# Designing a minibinder for a GreA/GreB family elongation factor

The target is a GreA/GreB family elongation factor from Bacteroidota.

Target sequence: MNNTLNPVILGKDDFKLLKQFAQTFPDNNSSETMSLAYELNRAVVVEDNELPAGSIRLNSYVKVRETTTNKEMAFSIVMPKDADIAKQRISILTPMGAALIGLCKGETVEWKMPAGIRRFKILDVWYDQEQKNS

Starting minibinder: QLAELLKALEGSPTRFAILRNFRRILRYLIENGESPSTIFTVYNLFQEFDRLYGSEDEDEEEKKIKREIEELFEKFLDN

Folding the sequences together gives this model.
Amino acid sequence: MNNTLNPVILGKDDFKLLKQFAQTFPDNNSSETMSLAYELNRAVVVEDNELPAGSIRLNSYVKVRETTTNKEMAFSIVMPKDADIAKQRISILTPMGAALIGLCKGETVEWKMPAGIRRFKILDVWYDQEQKNS
Amino acid sequence: QLAELLKALEGSPTRFAILRNFRRILRYLIENGESPSTIFTVYNLFQEFDRLYGSEDEDEEEKKIKREIEELFEKFLDN
């Protein structure tokens, strides 16, 4: 789940790619929280050079902290074809990947789990500008 | 060991086998003190699978395994 007070801001290139992907990989419940379709429907799209500092983009490496126990986890958010459990690359289709895309360092997200809501603070976001050339 | 478990997951022929392999992988990672990031990644993949391929027609054994997976991850987070 994403906090509705935190805007989801996506760069134009990421939005186009994710929208086309979502049309070819059906997630037929756009009202579900923590789904890619849900996040795309609420996103504000800007030019890539207008993205806020610390914005989470495709291929960003993100560090989060679960706020109750302070357990920290880090992973990249990638397209499904690039997912890799051993390298902590989670698909944009996962609940956490979808919930984080377009948010910024410093924000807190809620993750609805069967036992209750867990809160994760976004501690750091890294993005390699050179990824587009390789 | 992890590579073998991931291969077994990849080769699972049914929804029930996939669920059993998710439980096995998650339990292995937690019991061996694997990184929180890897454990988190596996759990997120399970949730994606459940969202995409879950069914209201699941039998009671499938539901039980899903509950066990959730309990494993909740226990991990609480430790």

Nothing here has been tested at the bench: all structures and all changes in binding are computed predictions.

## Along the binder's helix 3

What does L52V do to the starting design? The binder's Leu52, on helix 3, only grazes the target's Phe25.

Result: The mutant is about as good a predicted binder as the start, which remains the parent sequence. Val52 makes no lasting contact with the target, so the leucine's light touch probably contributes little.

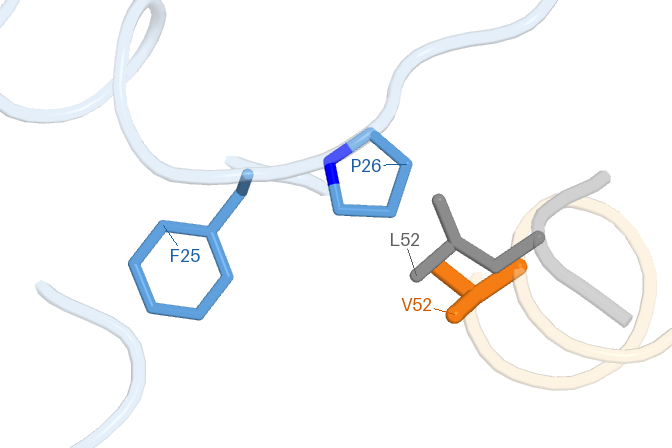
L52V near the target's Phe25 and Pro26, with the old side chain gray, the new one orange and target residues blue. These views use one predicted model apiece and draw its polar contacts as dashes; the description keeps to bonds found in a majority of the models.

How do R51L, E70A and L77V fare together? The binder's Arg51 rests against the target's Ser35. On helix 4, Glu70 touches the target's Pro114, while Leu77 lies against Met113 and Arg118 and hydrogen-bonds through its backbone to Thr69.

Result: Predicted binding is essentially unchanged, and the parent sequence stays. Leu51 meets the target's Pro95, Ala70 still reaches Pro114, and Val77 trades Met113 for Glu66. The binder's Asn44 loses a hydrogen bond to the target's Met96 backbone, and its Glu74 swaps a salt bridge with Arg118 for a hydrogen bond to the Ala115 backbone. Gains and losses may cancel.

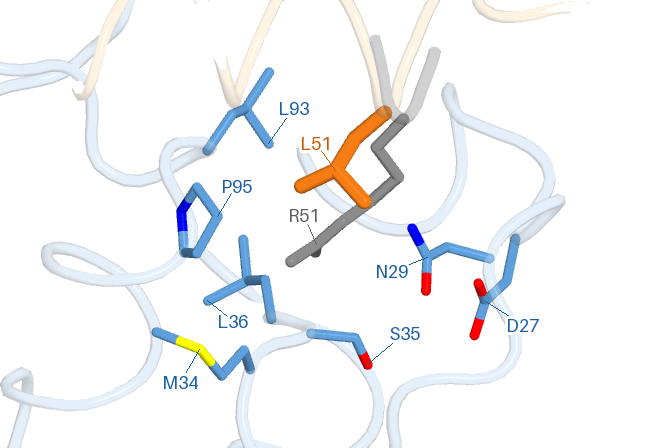
R51L beside the target's Met34, Ser35, Leu93 and Pro95.

What happens with Q47E? The binder's Gln47 sits against the target's Pro95 and Trp111, forming a hydrogen bond with the tryptophan.

Result: This is a far better predicted binder, and it becomes the parent sequence. Glu47 keeps both neighbours but not the hydrogen bond. Elsewhere, the binder's Asn44 settles against the target's Met96, and its Phe73 leaves Trp111. These small shifts do not explain so large a gain.

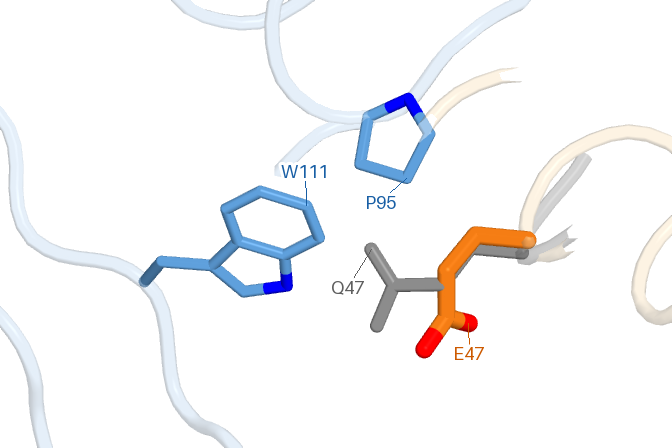
Q47E with the target's Pro95 and Trp111.

How does T41V compare? The binder's Thr41 nestles among the target's Ile85, Gln88 and Ile90.

Result: The mutant is a better predicted binder and takes over as the parent sequence. Val41 touches the same residues. Valine has nearly the shape of threonine, with a methyl in place of the hydroxyl, so it likely suits the isoleucines by sparing them a polar group.

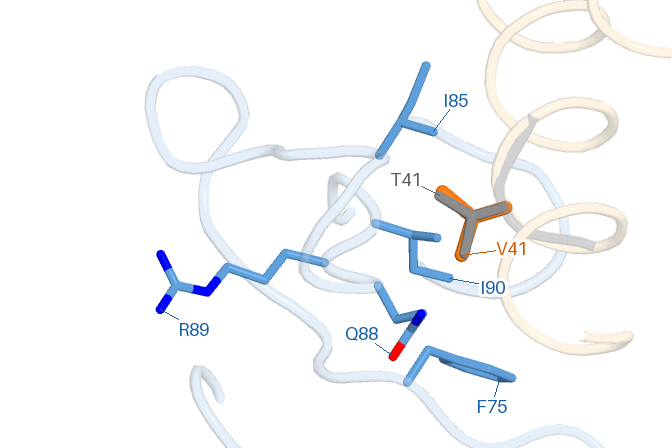
T41V among the target's Ile85, Gln88 and Ile90.

## Where helices 3 and 4 meet the target

What comes of combining P36E, N44I and E74D? The binder's Pro36 touches the target's Met73. Its Asn44 lies against Thr94, Met96 and Trp111 and hydrogen-bonds to the Met96 backbone. Its Glu74 contacts Met113 and Ala115, bonds to the Ala115 backbone and forms a salt bridge with Arg118.

Result: The combination is a much poorer predicted binder and is dropped. Glu36 gains a salt bridge with the target's Lys71. Ile44 reaches Ile90, but its side chain cannot hydrogen-bond, and the shorter Asp74 retains only the Arg118 bridge. The binder's residues 47, 48 and 51 also lose contacts. No single mutation can be blamed.

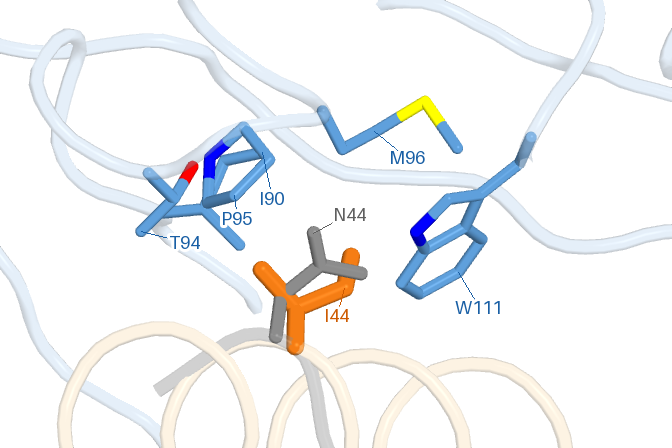
N44I surrounded by the target's Ile90, Thr94, Met96 and Trp111.

What about F76L? The ring of the binder's Phe76, on helix 4, leans on the target's Lys71.

Result: F76L makes a poorer predicted binder, so Phe76 stays. Leucine hardly reaches Lys71. A broad ring probably covers the lysine's long hydrocarbon stem better.

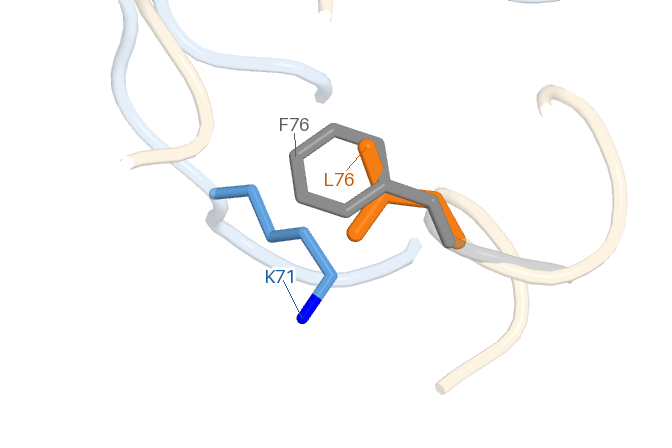
F76L next to the target's Lys71.

What is the effect of F40K, F73L and E74K? The binder's Phe40 sits in a nonpolar pocket made of the target's Met73, Phe75, Met96, Trp111 and Phe120. Its Phe73 touches Met113, and its Glu74 pairs with Arg118.

Result: A far poorer predicted binder emerges, with no reliable placement on the target, and the parent sequence stands. In the parent's arrangement, Lys40 would bury a charge and Lys74 would face a positive arginine. Both are plausible causes, though neither is isolated here.

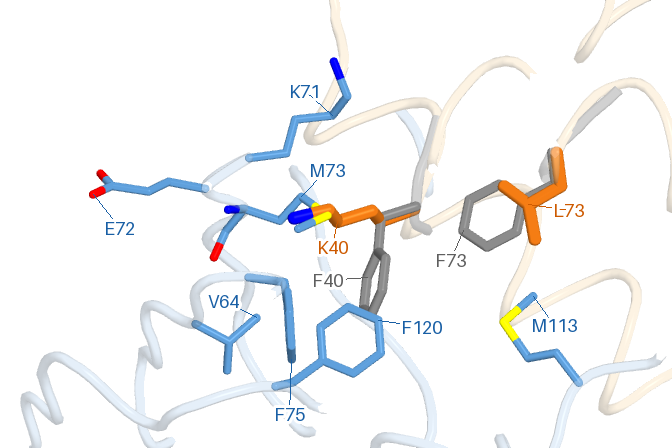
F40K and F73L, laid onto the parent's pose, near the target's Met73, Phe75, Met113 and Phe120.

## Helix 3 around the target's Trp111

How does E47W fare? In the parent sequence, the binder's Glu47 rests against the target's Pro95.

Result: The mutant is neither a better nor a poorer predicted binder, and Glu47 is kept. Trp47 touches the target's Pro95 and Trp111, and the binder's Leu77 picks up Glu66. Since a neutral ring does as well as glutamate, negative charge alone is unlikely to explain the gain from Q47E.

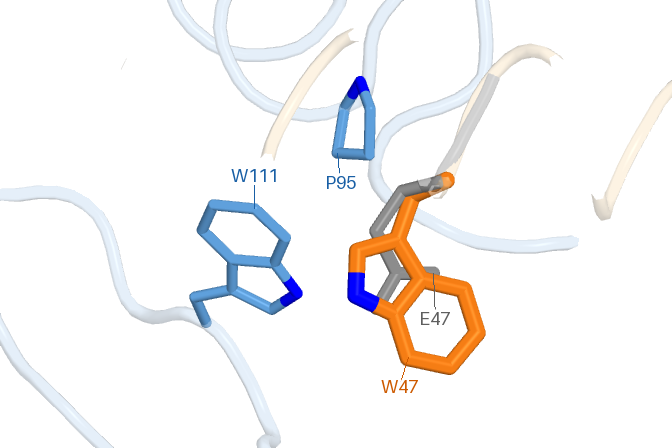
E47W facing the target's Pro95 and Trp111.

What do P36Y, T38N and F40H do as a set? The binder's Pro36 touches the target's Met73, its Thr38 hydrogen-bonds to Gln88, and its Phe40 fills the nonpolar pocket.

Result: This mutant is a much poorer predicted binder and is discarded. Its position on the target is too uncertain for contacts to be read. Histidine is aromatic but smaller and more polar than phenylalanine, which may suit the pocket badly, although the other mutations could also be responsible.

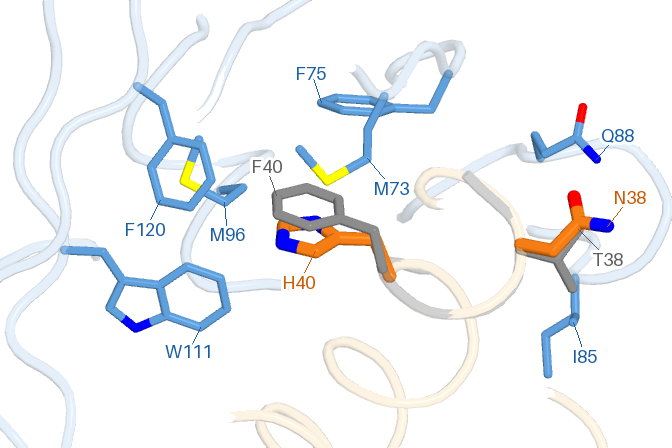
F40H and T38N, laid onto the parent's pose, with the target's Phe75, Gln88, Met96 and Trp111.

What does N44Q change? The binder's Asn44 lies between the target's Thr94, Met96 and Trp111, hydrogen-bonded to the Met96 backbone.

Result: Predicted binding holds about level, and the parent sequence is retained. Gln44 preserves those contacts, including the hydrogen bond, and extends to the target's Ile90. The site seems to have room for a longer amide without rewarding it.

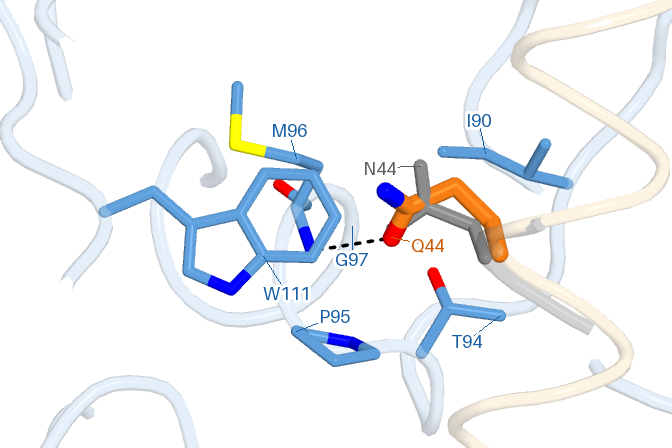
N44Q beside the target's Ile90, Thr94, Met96 and Trp111.

And N44D? This puts a carboxylate in place of the binder's Asn44 amide, which bonds to the target's Met96 backbone.

Result: The mutant is a comparable predicted binder, so Asn44 stays. Asp44 keeps the same neighbours and the backbone bond, and adds a hydrogen bond to the target's Thr94. That extra bond may just offset the cost of taking a charge out of water.

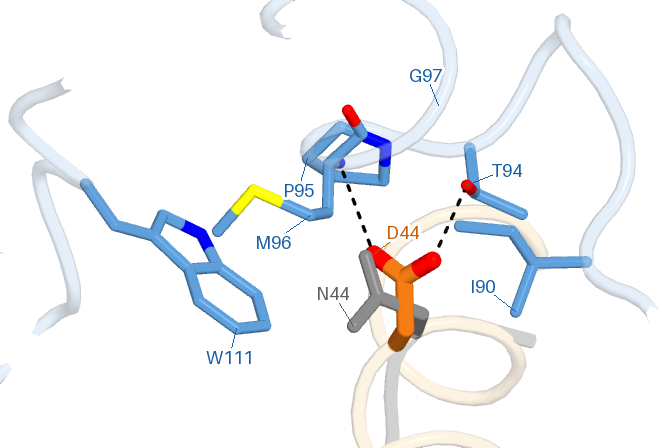
N44D near the target's Thr94, Pro95, Met96 and Trp111.

## Side-chain packing on both helices

How does the design respond to L77T? The binder's Leu77 lies against the target's Met113 and Arg118, with its backbone bonded to Thr69.

Result: It becomes a far poorer predicted binder, with no dependable bound structure, and Leu77 is kept. Similarly shaped valine was tolerated here, albeit alongside other mutations. That suggests the trouble is threonine's polar hydroxyl more than its size.

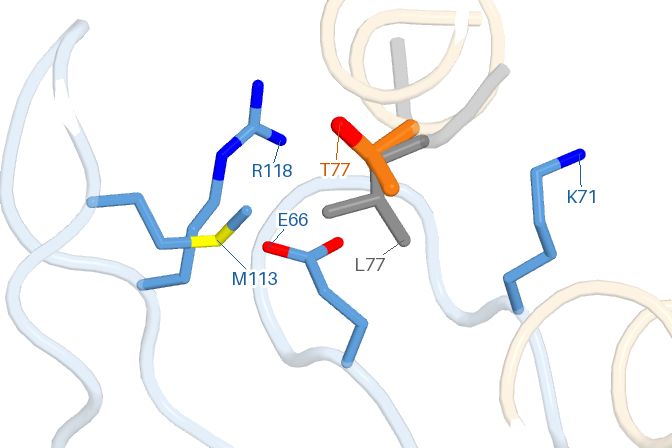
L77T, laid onto the parent's pose, among the target's Glu66, Lys71, Met113 and Arg118.

What happens with F40L? The binder's Phe40 spans the pocket from the target's Met73 and Phe75 to Met96, Trp111 and Phe120.

Result: The mutant is a poorer predicted binder and is not carried forward. Leu40 reaches only the target's Met73 and Phe75. Nonpolar character alone appears insufficient, with the larger ring needed to fill the pocket.

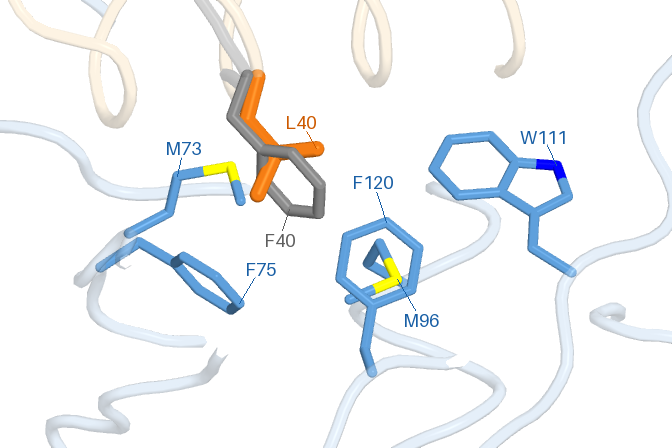
F40L within the target's Met73, Phe75, Met96, Trp111 and Phe120.

What do N44E, F73T and D78T do together? The binder's Asn44 bonds to the target's Met96 backbone, its Phe73 touches Met113, and its Asp78 forms a salt bridge with Arg118.

Result: They give a much poorer predicted binder that cannot be placed with confidence, so the parent sequence remains. The threonines remove a ring and a charge from helix 4, while Glu44 brings a longer charged side chain into a largely nonpolar site. Any of these could contribute.

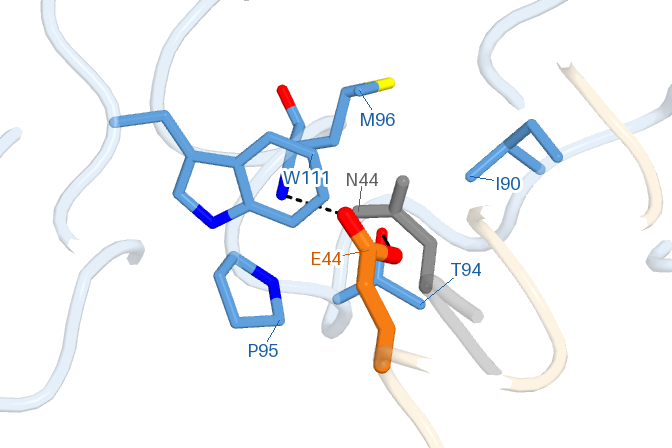
N44E with the target's Thr94, Pro95, Met96 and Trp111.

## The rim and centre of the interface

How do E48Q, L52Q and F76W fare? The binder's Glu48 contacts the target's Leu93 and Thr94, its Leu52 touches Phe25, and its Phe76 leans on Lys71.

Result: The mutant is a better predicted binder, and all three mutations enter the parent sequence. Gln48 keeps the same neighbours without a charge, and Gln52 just brushes the target's Leu93. Trp76 lies against Lys71 and adds a hydrogen bond to it through its own backbone. The binder's Leu77 gains the target's Glu66, while its Tyr43 leaves Met113. A larger ring at 76 helping would fit the F76L result, but the credit cannot be divided.

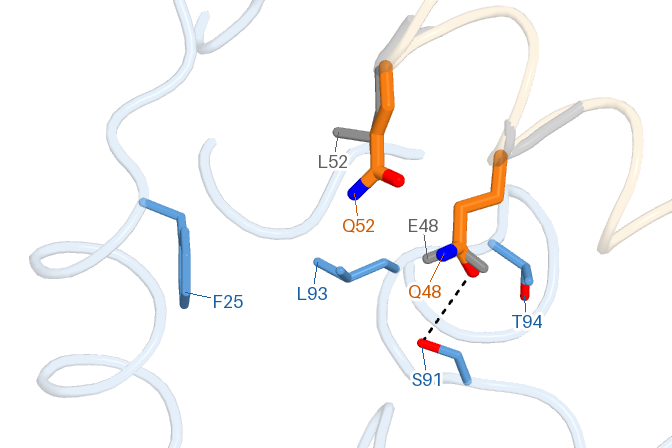
E48Q and L52Q near the target's Phe25, Leu93 and Thr94.

What follows from N44Q, K64R and L77M? The binder's Asn44 bonds to the target's Met96 backbone, and its Lys64 has no persistent target contact. Its Leu77 touches Glu66, Met113 and Arg118 and makes a backbone bond to Thr69.

Result: As a predicted binder, the mutant is on a par with the parent sequence, which stays. Gln44 again keeps the hydrogen bond, and Arg64 remains out of contact. Met77 gives up the target's Met113 and Thr69 but reaches Lys71 and Phe120, consistent with a position that accepts various nonpolar side chains.

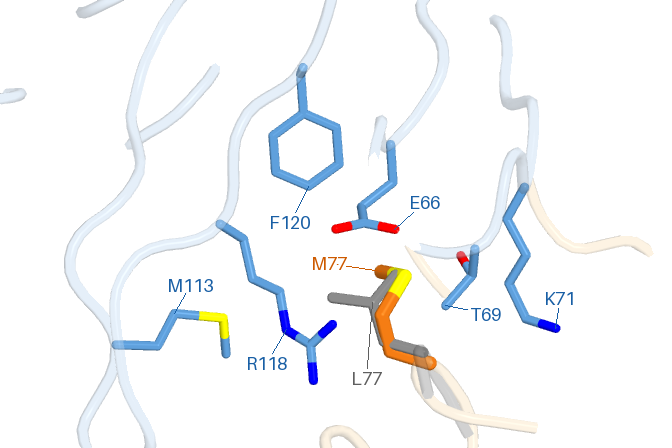
L77M among the target's Glu66, Lys71, Met113, Arg118 and Phe120.

What does N44L do? The binder's Asn44 touches the target's Thr94, Met96 and Trp111, with its hydrogen bond to the Met96 backbone.

Result: This is a far poorer predicted binder, and Asn44 is kept. Leu44 holds those neighbours and adds the target's Ile90, but loses the hydrogen bond, while the binder's Leu77 slips off Met113. Leucine is close to asparagine in size, so it likely leaves polar backbone covered and unpaired. The bond may not be the whole story, since the R51L, E70A, L77V mutant lost it without a net cost.

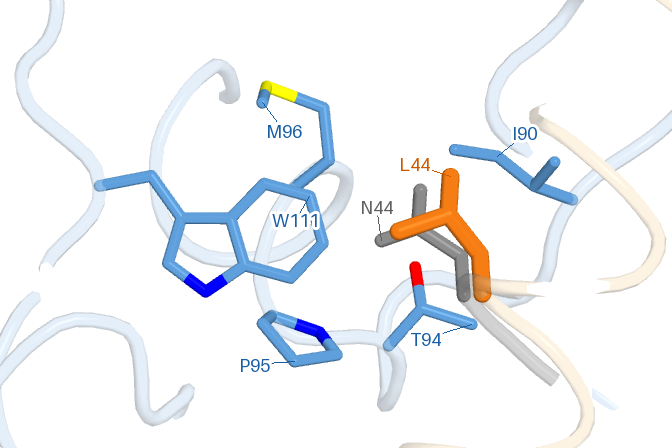
N44L against the target's Ile90, Thr94, Met96 and Trp111.

## What this target wants

The best design carries T41V, Q47E, E48Q, L52Q and F76W, and is a far better predicted binder than the start.

Best design: QLAELLKALEGSPTRFAILRNFRRILRYLIENGESPSTIFVVYNLFEQFDRQYGSEDEDEEEKKIKREIEELFEKWLDN

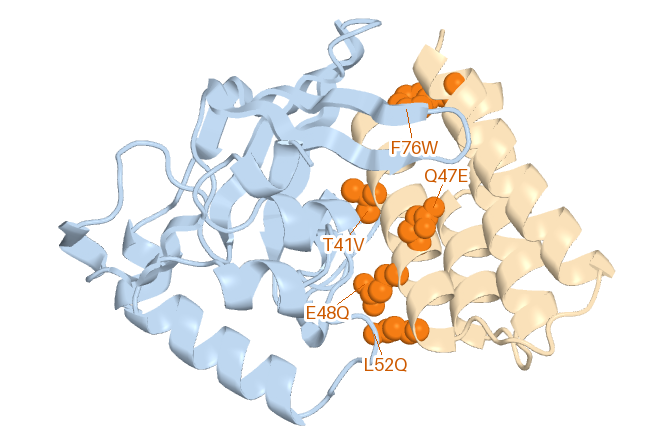
The whole final complex, with the target pale blue, the binder pale orange and the side chains that differ from the start as orange spheres.

On the binder's helix 3, the predictions favor a large nonpolar ring at 40, filling the target's pocket around Phe75 and Trp111, and valine over threonine at 41, beside Ile85 and Ile90. Position 44 suits a side chain that can hydrogen-bond to the target's Met96 backbone: asparagine, glutamine or aspartate. At 47, glutamate is strongly favored over glutamine and tryptophan does about as well, for reasons the contacts leave unclear.

On helix 4, the predictions favor an aromatic residue at 76 against the target's Lys71, and a nonpolar one at 77. The binder's Glu74 and Asp78 complement the target's Arg118, though neither was changed alone. Likewise, Gln48, Gln52 and Trp76 are supported only as a group.

The changes to avoid, by these predictions, are leucine at 40, 44 or 76 and threonine at 77. Lysine or histidine at 40, isoleucine or glutamate at 44, and aspartate or lysine at 74 are also suspect, but appeared only in combination with other mutations.